User: The target is a 2'-5' RNA ligase family protein from Halobacteriales.

Target sequence: MHSVNVPVPGDIIRLARGLASECLTATPRRGHSLVVKRLPDERLRGMVRQVRSVLDGVDPFEIRIEAVDLFRQPPTGTAPVAYLAVDSAGLEQLHQKLCQVFDPVEGFEGEEYDPHVTIARGGDAASLLGREIEPREWTVDRLAVWHPGREMEVESIAL

Starting minibinder: REFKTAKDMGEYMLELLKQGKATREDLNEIEHIMDEPNFGKLPELAQQIMQLLEEGMRQADEEENQ

Folding the sequences together gives this model.
Amino acid sequence: MHSVNVPVPGDIIRLARGLASECLTATPRRGHSLVVKRLPDERLRGMVRQVRSVLDGVDPFEIRIEAVDLFRQPPTGTAPVAYLAVDSAGLEQLHQKLCQVFDPVEGFEGEEYDPHVTIARGGDAASLLGREIEPREWTVDRLAVWHPGREMEVESIAL
Amino acid sequence: REFKTAKDMGEYMLELLKQGKATREDLNEIEHIMDEPNFGKLPELAQQIMQLLEEGMRQADEEENQ
């Protein structure tokens, strides 16, 4: 199941890796993704054409990362997932535009969309909650179509 | 395949893992989906998936190290 992603800048990747390295027992996330919209499991070329059509006239937009947050811990004592919380009106607007063409997965997408970059999971990942970080901000001027199983970008779309 | 809900997606992933035939690509995709914050709203399903995902990843690592 492909996705439309924001390419994660190198300094954000280094931030996430640095935070994960401060954990003793958590499992670091090996690849860092910022998902905009999950795409249906259909013909790739047709989906890419639809994505390009949605993106026509979309301007570059800003993303800000200022905090580490957690998913709420499951009741079974499974350790939480720590992530960089993403704040971007442009990203949320883009997500909603894509939901008009590609049905939102109820529970993850649409009104419940919560953009994030995963740091680590399990173990002592909760120790990262409230960790003070230097705010980061960048302009998104390119999106990627991502193949998560192969961990590769298959298309690039300039804004 | 198109999923209408997070629950339907999770149940598909759980069944795939239970068959014991998930490929490395399947495991990577499942891991990517389990990064969604709102899976915390399906705690029993999320727990089952994560347990089997960890087992699947361990088995895949062993096979690749031969």

Advisor: None of these binders has been made or assayed; all structures and binding outcomes are predictions.

User: The first step changes binder Arg1 to Val and Glu25 to Asp. Arg1 shares a backbone hydrogen bond with target Asp41; Glu25 touches target Gly149 and salt-bridges Arg150. If built, would this variant outbind the starting design, our reference?

Advisor: Probably not; they are predicted to be even. Val1 still bonds through its backbone, and Asp25 keeps only the Gly149 contact, suggesting that the salt bridge is dispensable. The reference stays.

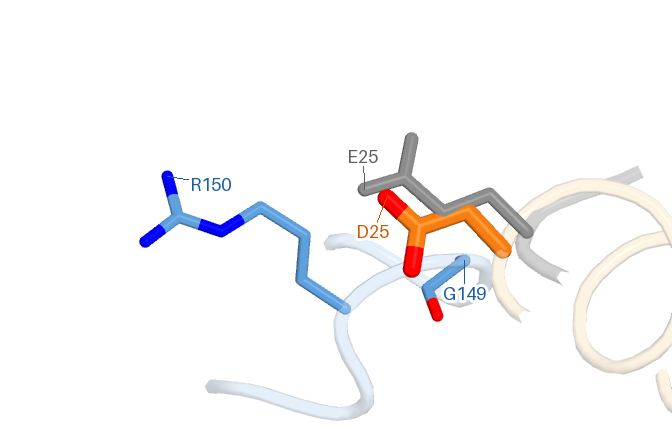
Glu25 to Asp beside target Gly149 and Arg150, with the old side chain gray, the new orange and target residues blue. In every panel, a dashed line is a polar contact in that particular model; the discussion ignores those that don't recur across predictions.

User: Binder Ala6 contacts target Glu106, Gly107 and Phe108; binder Glu36 salt-bridges target Arg38 and touches Phe108. Does mutating both to Tyr strengthen binding?

Advisor: No, predicted binding weakens greatly. No reliable bound arrangement emerges, so crowding by the rings is only a guess.

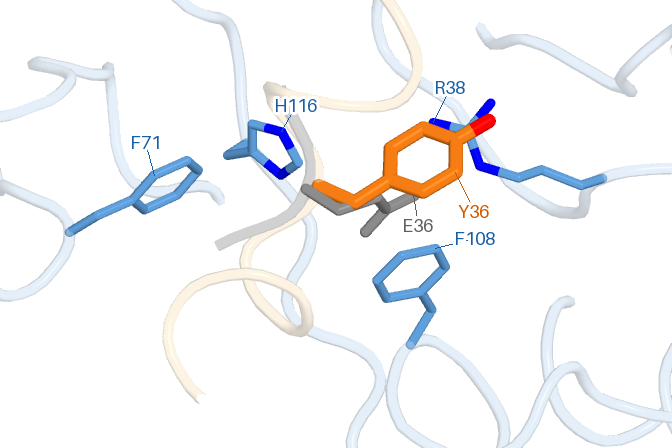
Glu36 to Tyr, overlaid on the reference pose, near target Arg38 and Phe108.

User: Label Glu36 to Gly with Phe39 to Met as gain, loss or neutral. Both original residues touch target Phe108, and Glu36 pairs with target Arg38.

Advisor: A predicted loss. Met39 still meets Phe108, but Gly36 only grazes target Phe71 and His116. The Arg38 bridge and several nearby polar contacts disappear, perhaps because glycine removes the charge and loosens the loop.

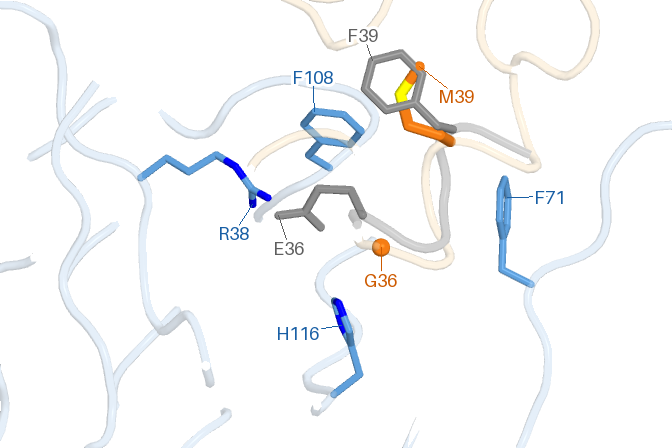
Glu36 to Gly and Phe39 to Met near target Arg38 and Phe108.

User: Assess whether Ala6 to Phe with Asp35 to Tyr gains or loses affinity. Ala6 lies against target Gly107 and Phe108; Asp35 bridges target Arg29 and Arg121 and hydrogen-bonds to His116 and Thr118.

Advisor: It is expected to lose heavily. The binder cannot be placed with confidence. Removing an acid between two arginines could be costly, as could bulk at position 6.

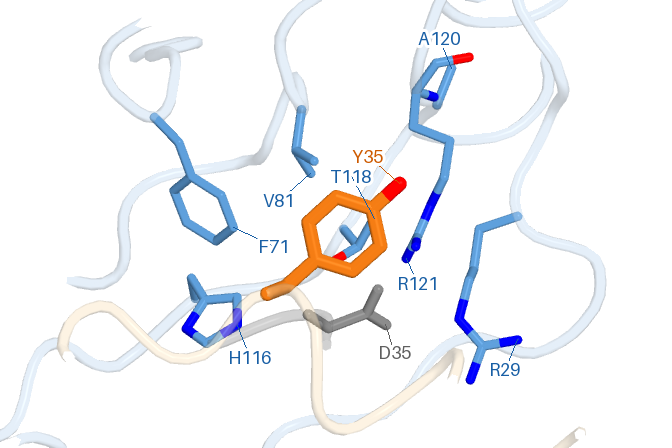
Asp35 to Tyr, overlaid on the reference pose, near target Arg29, Thr118 and Arg121.

User: Binder His32 hydrogen-bonds to target Arg38 and touches Pro148; binder Met50 grazes target Arg121. Would His32 to Glu with Met50 to Asp beat the reference?

Advisor: Most likely, yes, according to the prediction. Glu32 salt-bridges target Arg38 and hydrogen-bonds to Ser33, while Asp50 pairs with target Arg121. Both acids plausibly suit this arginine-rich surface, though their contributions cannot be separated. This becomes the reference.

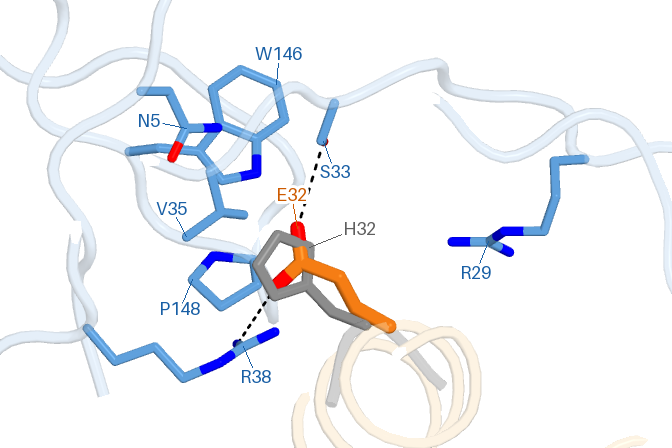
His32 to Glu near target Arg29, Ser33 and Arg38.

User: Binder Glu2 touches target Pro40, near the acidic Glu42 and Asp103; binder Met9 rests on target Met1, Val105 and Phe108. Does Glu2 to Asn with Met9 to Ile bring stronger binding?

Advisor: No; predicted binding about matches the reference. Asn2 avoids the like charges and bonds to target Asp41's backbone, while Ile9 loses Val105. These effects may cancel.

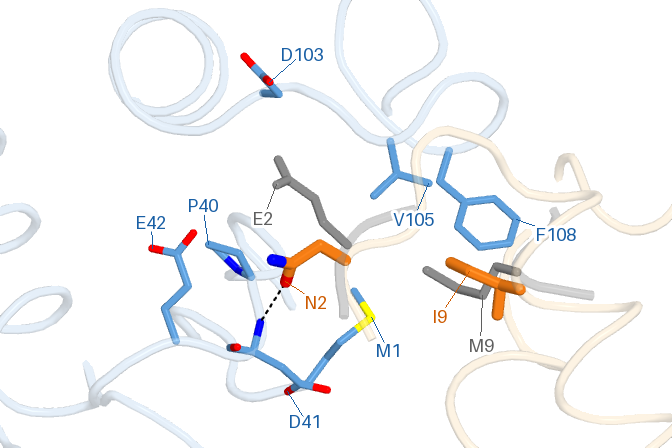
Glu2 to Asn and Met9 to Ile near target Pro40, Asp41, Val105 and Phe108.

User: How would you label Ala6 to His with Met34 to Glu? Through their backbones, Ala6 bonds to target Glu106 and Met34 to target Arg121.

Advisor: A large predicted loss. His6 adds a hydrogen bond to Glu106, and Glu34 bridges target Arg72 and Arg121, but binder Glu32 trades target Arg38 for Arg29 and binder Arg1 loses its salt bridge. These contacts do not explain so large a drop.

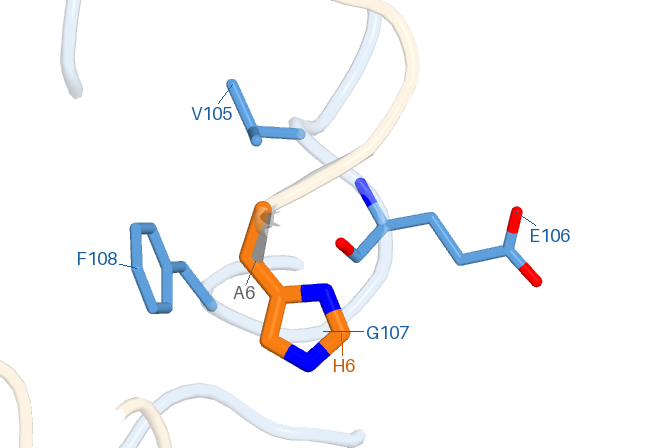
Ala6 to His beside target Glu106, Gly107 and Phe108.

User: Assess Met34 to Ala with Glu36 to Asp. Met34 has that backbone bond to target Arg121; Glu36 contacts target Arg38 and Phe108.

Advisor: It is predicted to gain affinity. Asp36 keeps the Arg38 bridge and Phe108 contact and adds target His116, while Ala34 hardly meets the target. The shorter acid may fit more snugly, though either mutation could be responsible. Both carry forward into the new reference.

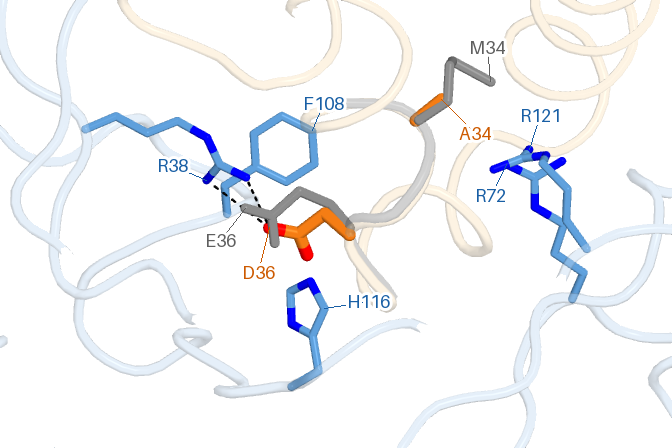
Glu36 to Asp and Met34 to Ala near target Arg38, His116 and Arg121.

User: Binder Gly40 skims target Phe71 and Arg72; binder Gln59 has no lasting contact. If built, would Gly40 to Ala with Gln59 to Arg bind better?

Advisor: Probably not; it is computed to be level with the reference. Binder Ala40 and Phe39 now lean on Phe71, apparently to little benefit.

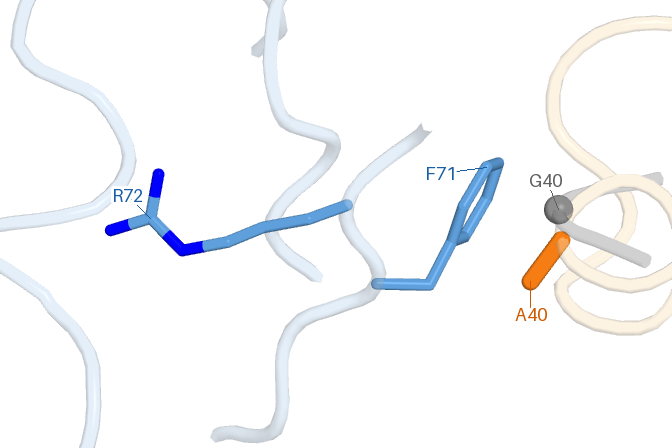
Gly40 to Ala beside target Phe71 and Arg72.

User: Binder Asn28 bonds to target Gly149's backbone and touches Glu151; binder Pro37 nestles among target Phe71, Tyr83, Asp114 and His116. Does Asn28 to Glu with Pro37 to Ser strengthen binding?

Advisor: No, modelled binding weakens sharply. Glu28 gains a bridge to target Arg30 but loses its hydrogen bond and sits near the like-charged Glu151. Ser37 retains only Phe71. Repulsion and the loss of proline's packing and rigidity may both contribute.

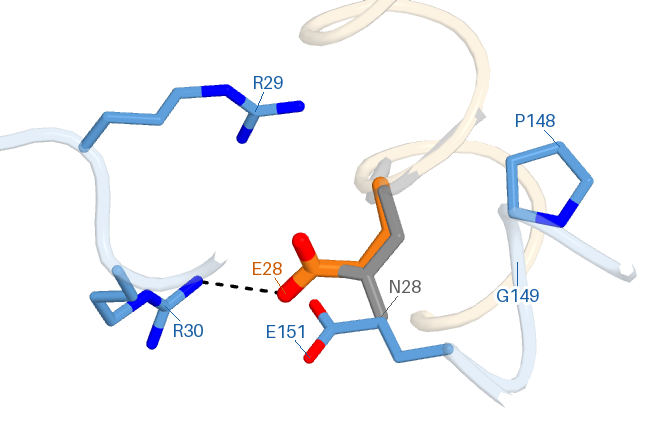
Asn28 to Glu near target Arg30, Gly149 and Glu151.

User: Label Gly40 to Ala with Gln47 to Ala. Gly40 only brushes target Phe71 and Arg72, and Gln47 has no steady partner in the reference.

Advisor: Neutral, by prediction. Ala40 again meets Phe71, and Ala47 touches target Thr78. These small contacts seem to add little.

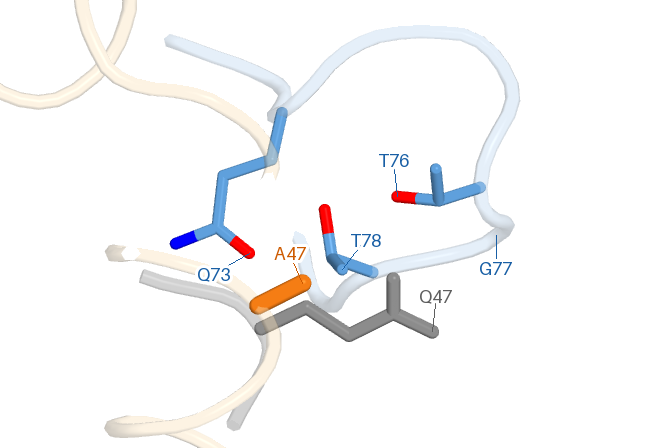
Gln47 to Ala near target Thr76 and Thr78.

User: Assess Arg1 to Val with Glu2 to Asp. Arg1 now salt-bridges target Asp41, and Glu2 lies against target Pro40.

Advisor: Affinity is expected to hold. The salt bridge goes, but both new residues hydrogen-bond with Asp41 and Asp2 keeps Pro40, which may compensate.

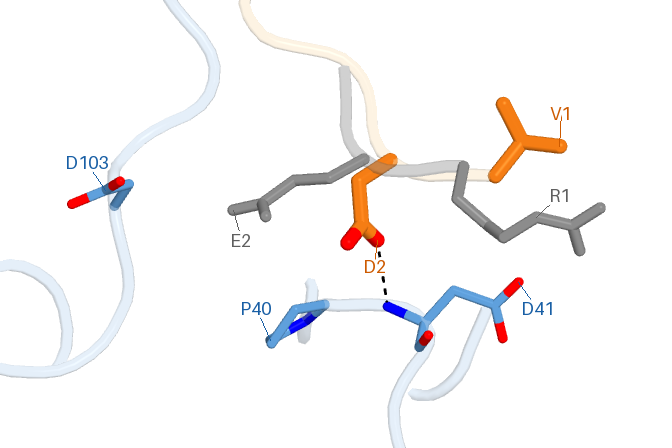
Arg1 to Val and Glu2 to Asp near target Pro40 and Asp41.

User: Would Arg1 to Gln with Thr5 to Ser beat the reference? Arg1 pairs with target Asp41; Thr5 scarcely reaches target Val105 and Glu106.

Advisor: Probably not; the prediction is a tie. Gln1 nearly lets go of Asp41, while Ser5 settles against Glu106. The terminal salt bridge again looks optional.

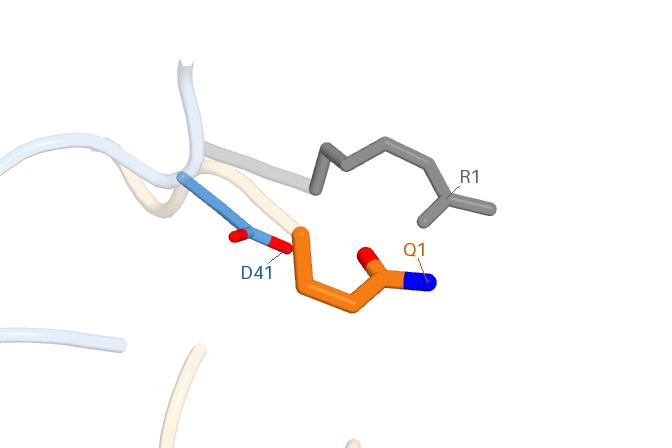
Arg1 to Gln beside target Asp41.

User: Binder Ala6 sits against target Gly107 and Phe108; binder Glu32 now pairs with target Arg29 and contacts Ser33 and Val35. Does Ala6 to Thr with Glu32 to Lys improve binding?

Advisor: No, predicted binding is far weaker, with no dependable pose. Lysine may be repelled by the target's arginines, and branched threonine may crowd its loop.

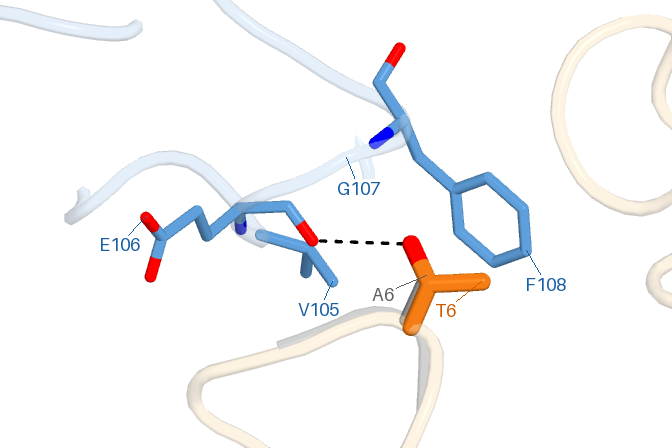
Ala6 to Thr near target Glu106, Gly107 and Phe108.

User: Label Lys4 to Ile with Ala46 to Asp. Lys4 shares a backbone hydrogen bond with target Glu106; Ala46, in the fourth helix, makes no consistent target contact.

Advisor: A large computed loss. With no trustworthy placement, contacts cannot explain it. One possibility is that aspartate, a poor helix former, disturbs the binder's fold.

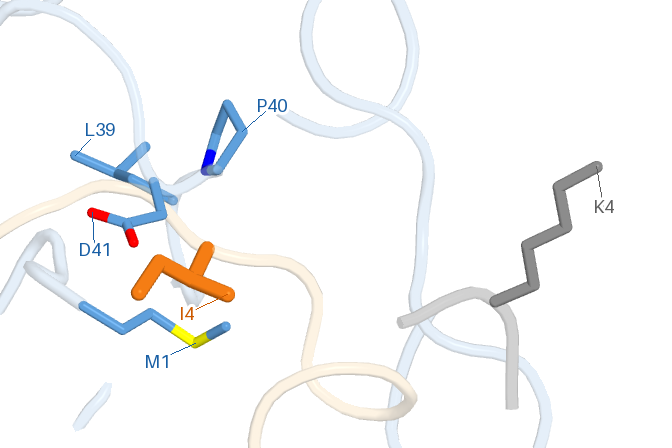
Lys4 to Ile, overlaid on the reference pose, near target Met1, Pro40 and Asp41.

User: Assess Glu31 to Arg with Ala34 to Phe. Glu31 salt-bridges target Arg29; Ala34 lightly touches target Phe71 and Arg121.

Advisor: It is predicted to lose affinity. Arg31 faces target Arg29 and Arg30, and Phe34 rests on Arg121, while binder Asp35 and Asp36 lose bonds to target Thr118 and Arg38. Repulsion and added bulk may together unsettle this region.

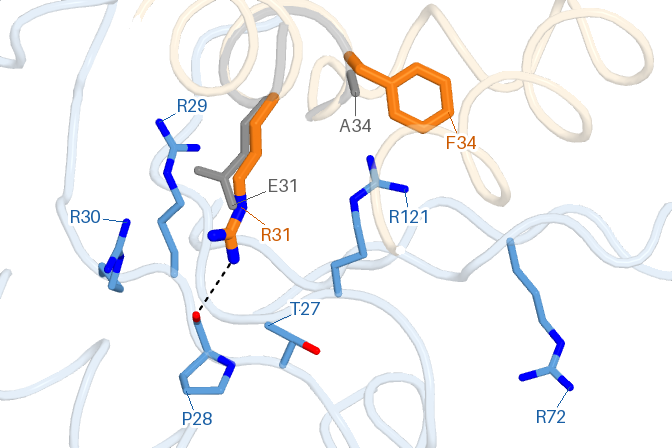
Glu31 to Arg and Ala34 to Phe near target Arg29, Arg30 and Arg121.

User: Which design is best overall?

Advisor: The one carrying His32 to Glu, Met34 to Ala, Glu36 to Asp and Met50 to Asp. It is predicted to bind far better than the start, with a confidently modelled interface.

Final sequence: REFKTAKDMGEYMLELLKQGKATREDLNEIEEIADDPNFGKLPELAQQIDQLLEEGMRQADEEENQ

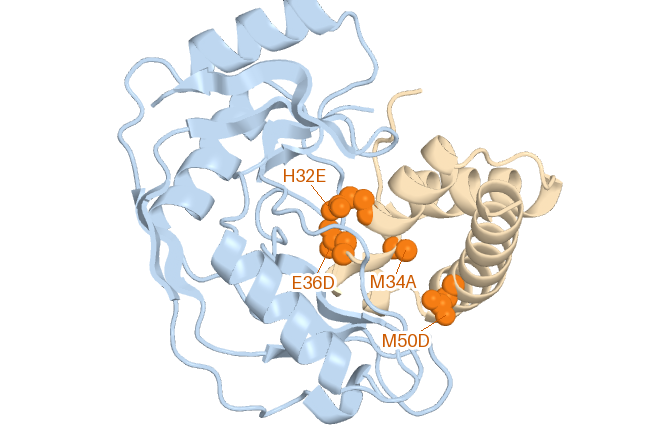
The final complex, with the target pale blue, the binder pale orange and the mutated side chains as orange spheres.

User: What does this target want from a binder?

Advisor: The predictions favor acids facing the target's arginines. In the binder's second helix, Glu31, Glu32 and Asp35 pair with target Arg29. Binder Asp36, in the following loop, pairs with target Arg38, and binder Asp35 and Asp50 with target Arg121. Around these, the favored design keeps Pro37 against target Phe71, Tyr83 and His116, a neutral Asn28 beside target Glu151, and nonpolar Ala6, Met9, Ile33 and Phe39 around target Phe108.

They argue against positive charges at binder positions 31 and 32, removing the acids at 35 and 36, and enlarging Ala6, where every replacement accompanies a large predicted loss. Asn28 to Glu with Pro37 to Ser, and Lys4 to Ile with Ala46 to Asp, are also disfavored. Because all mutations come in pairs, blame on any single one is an inference. Binder positions 1, 2, 5, 9, 25, 40, 47 and 59 appear to tolerate the substitutions tried, with no predicted gain.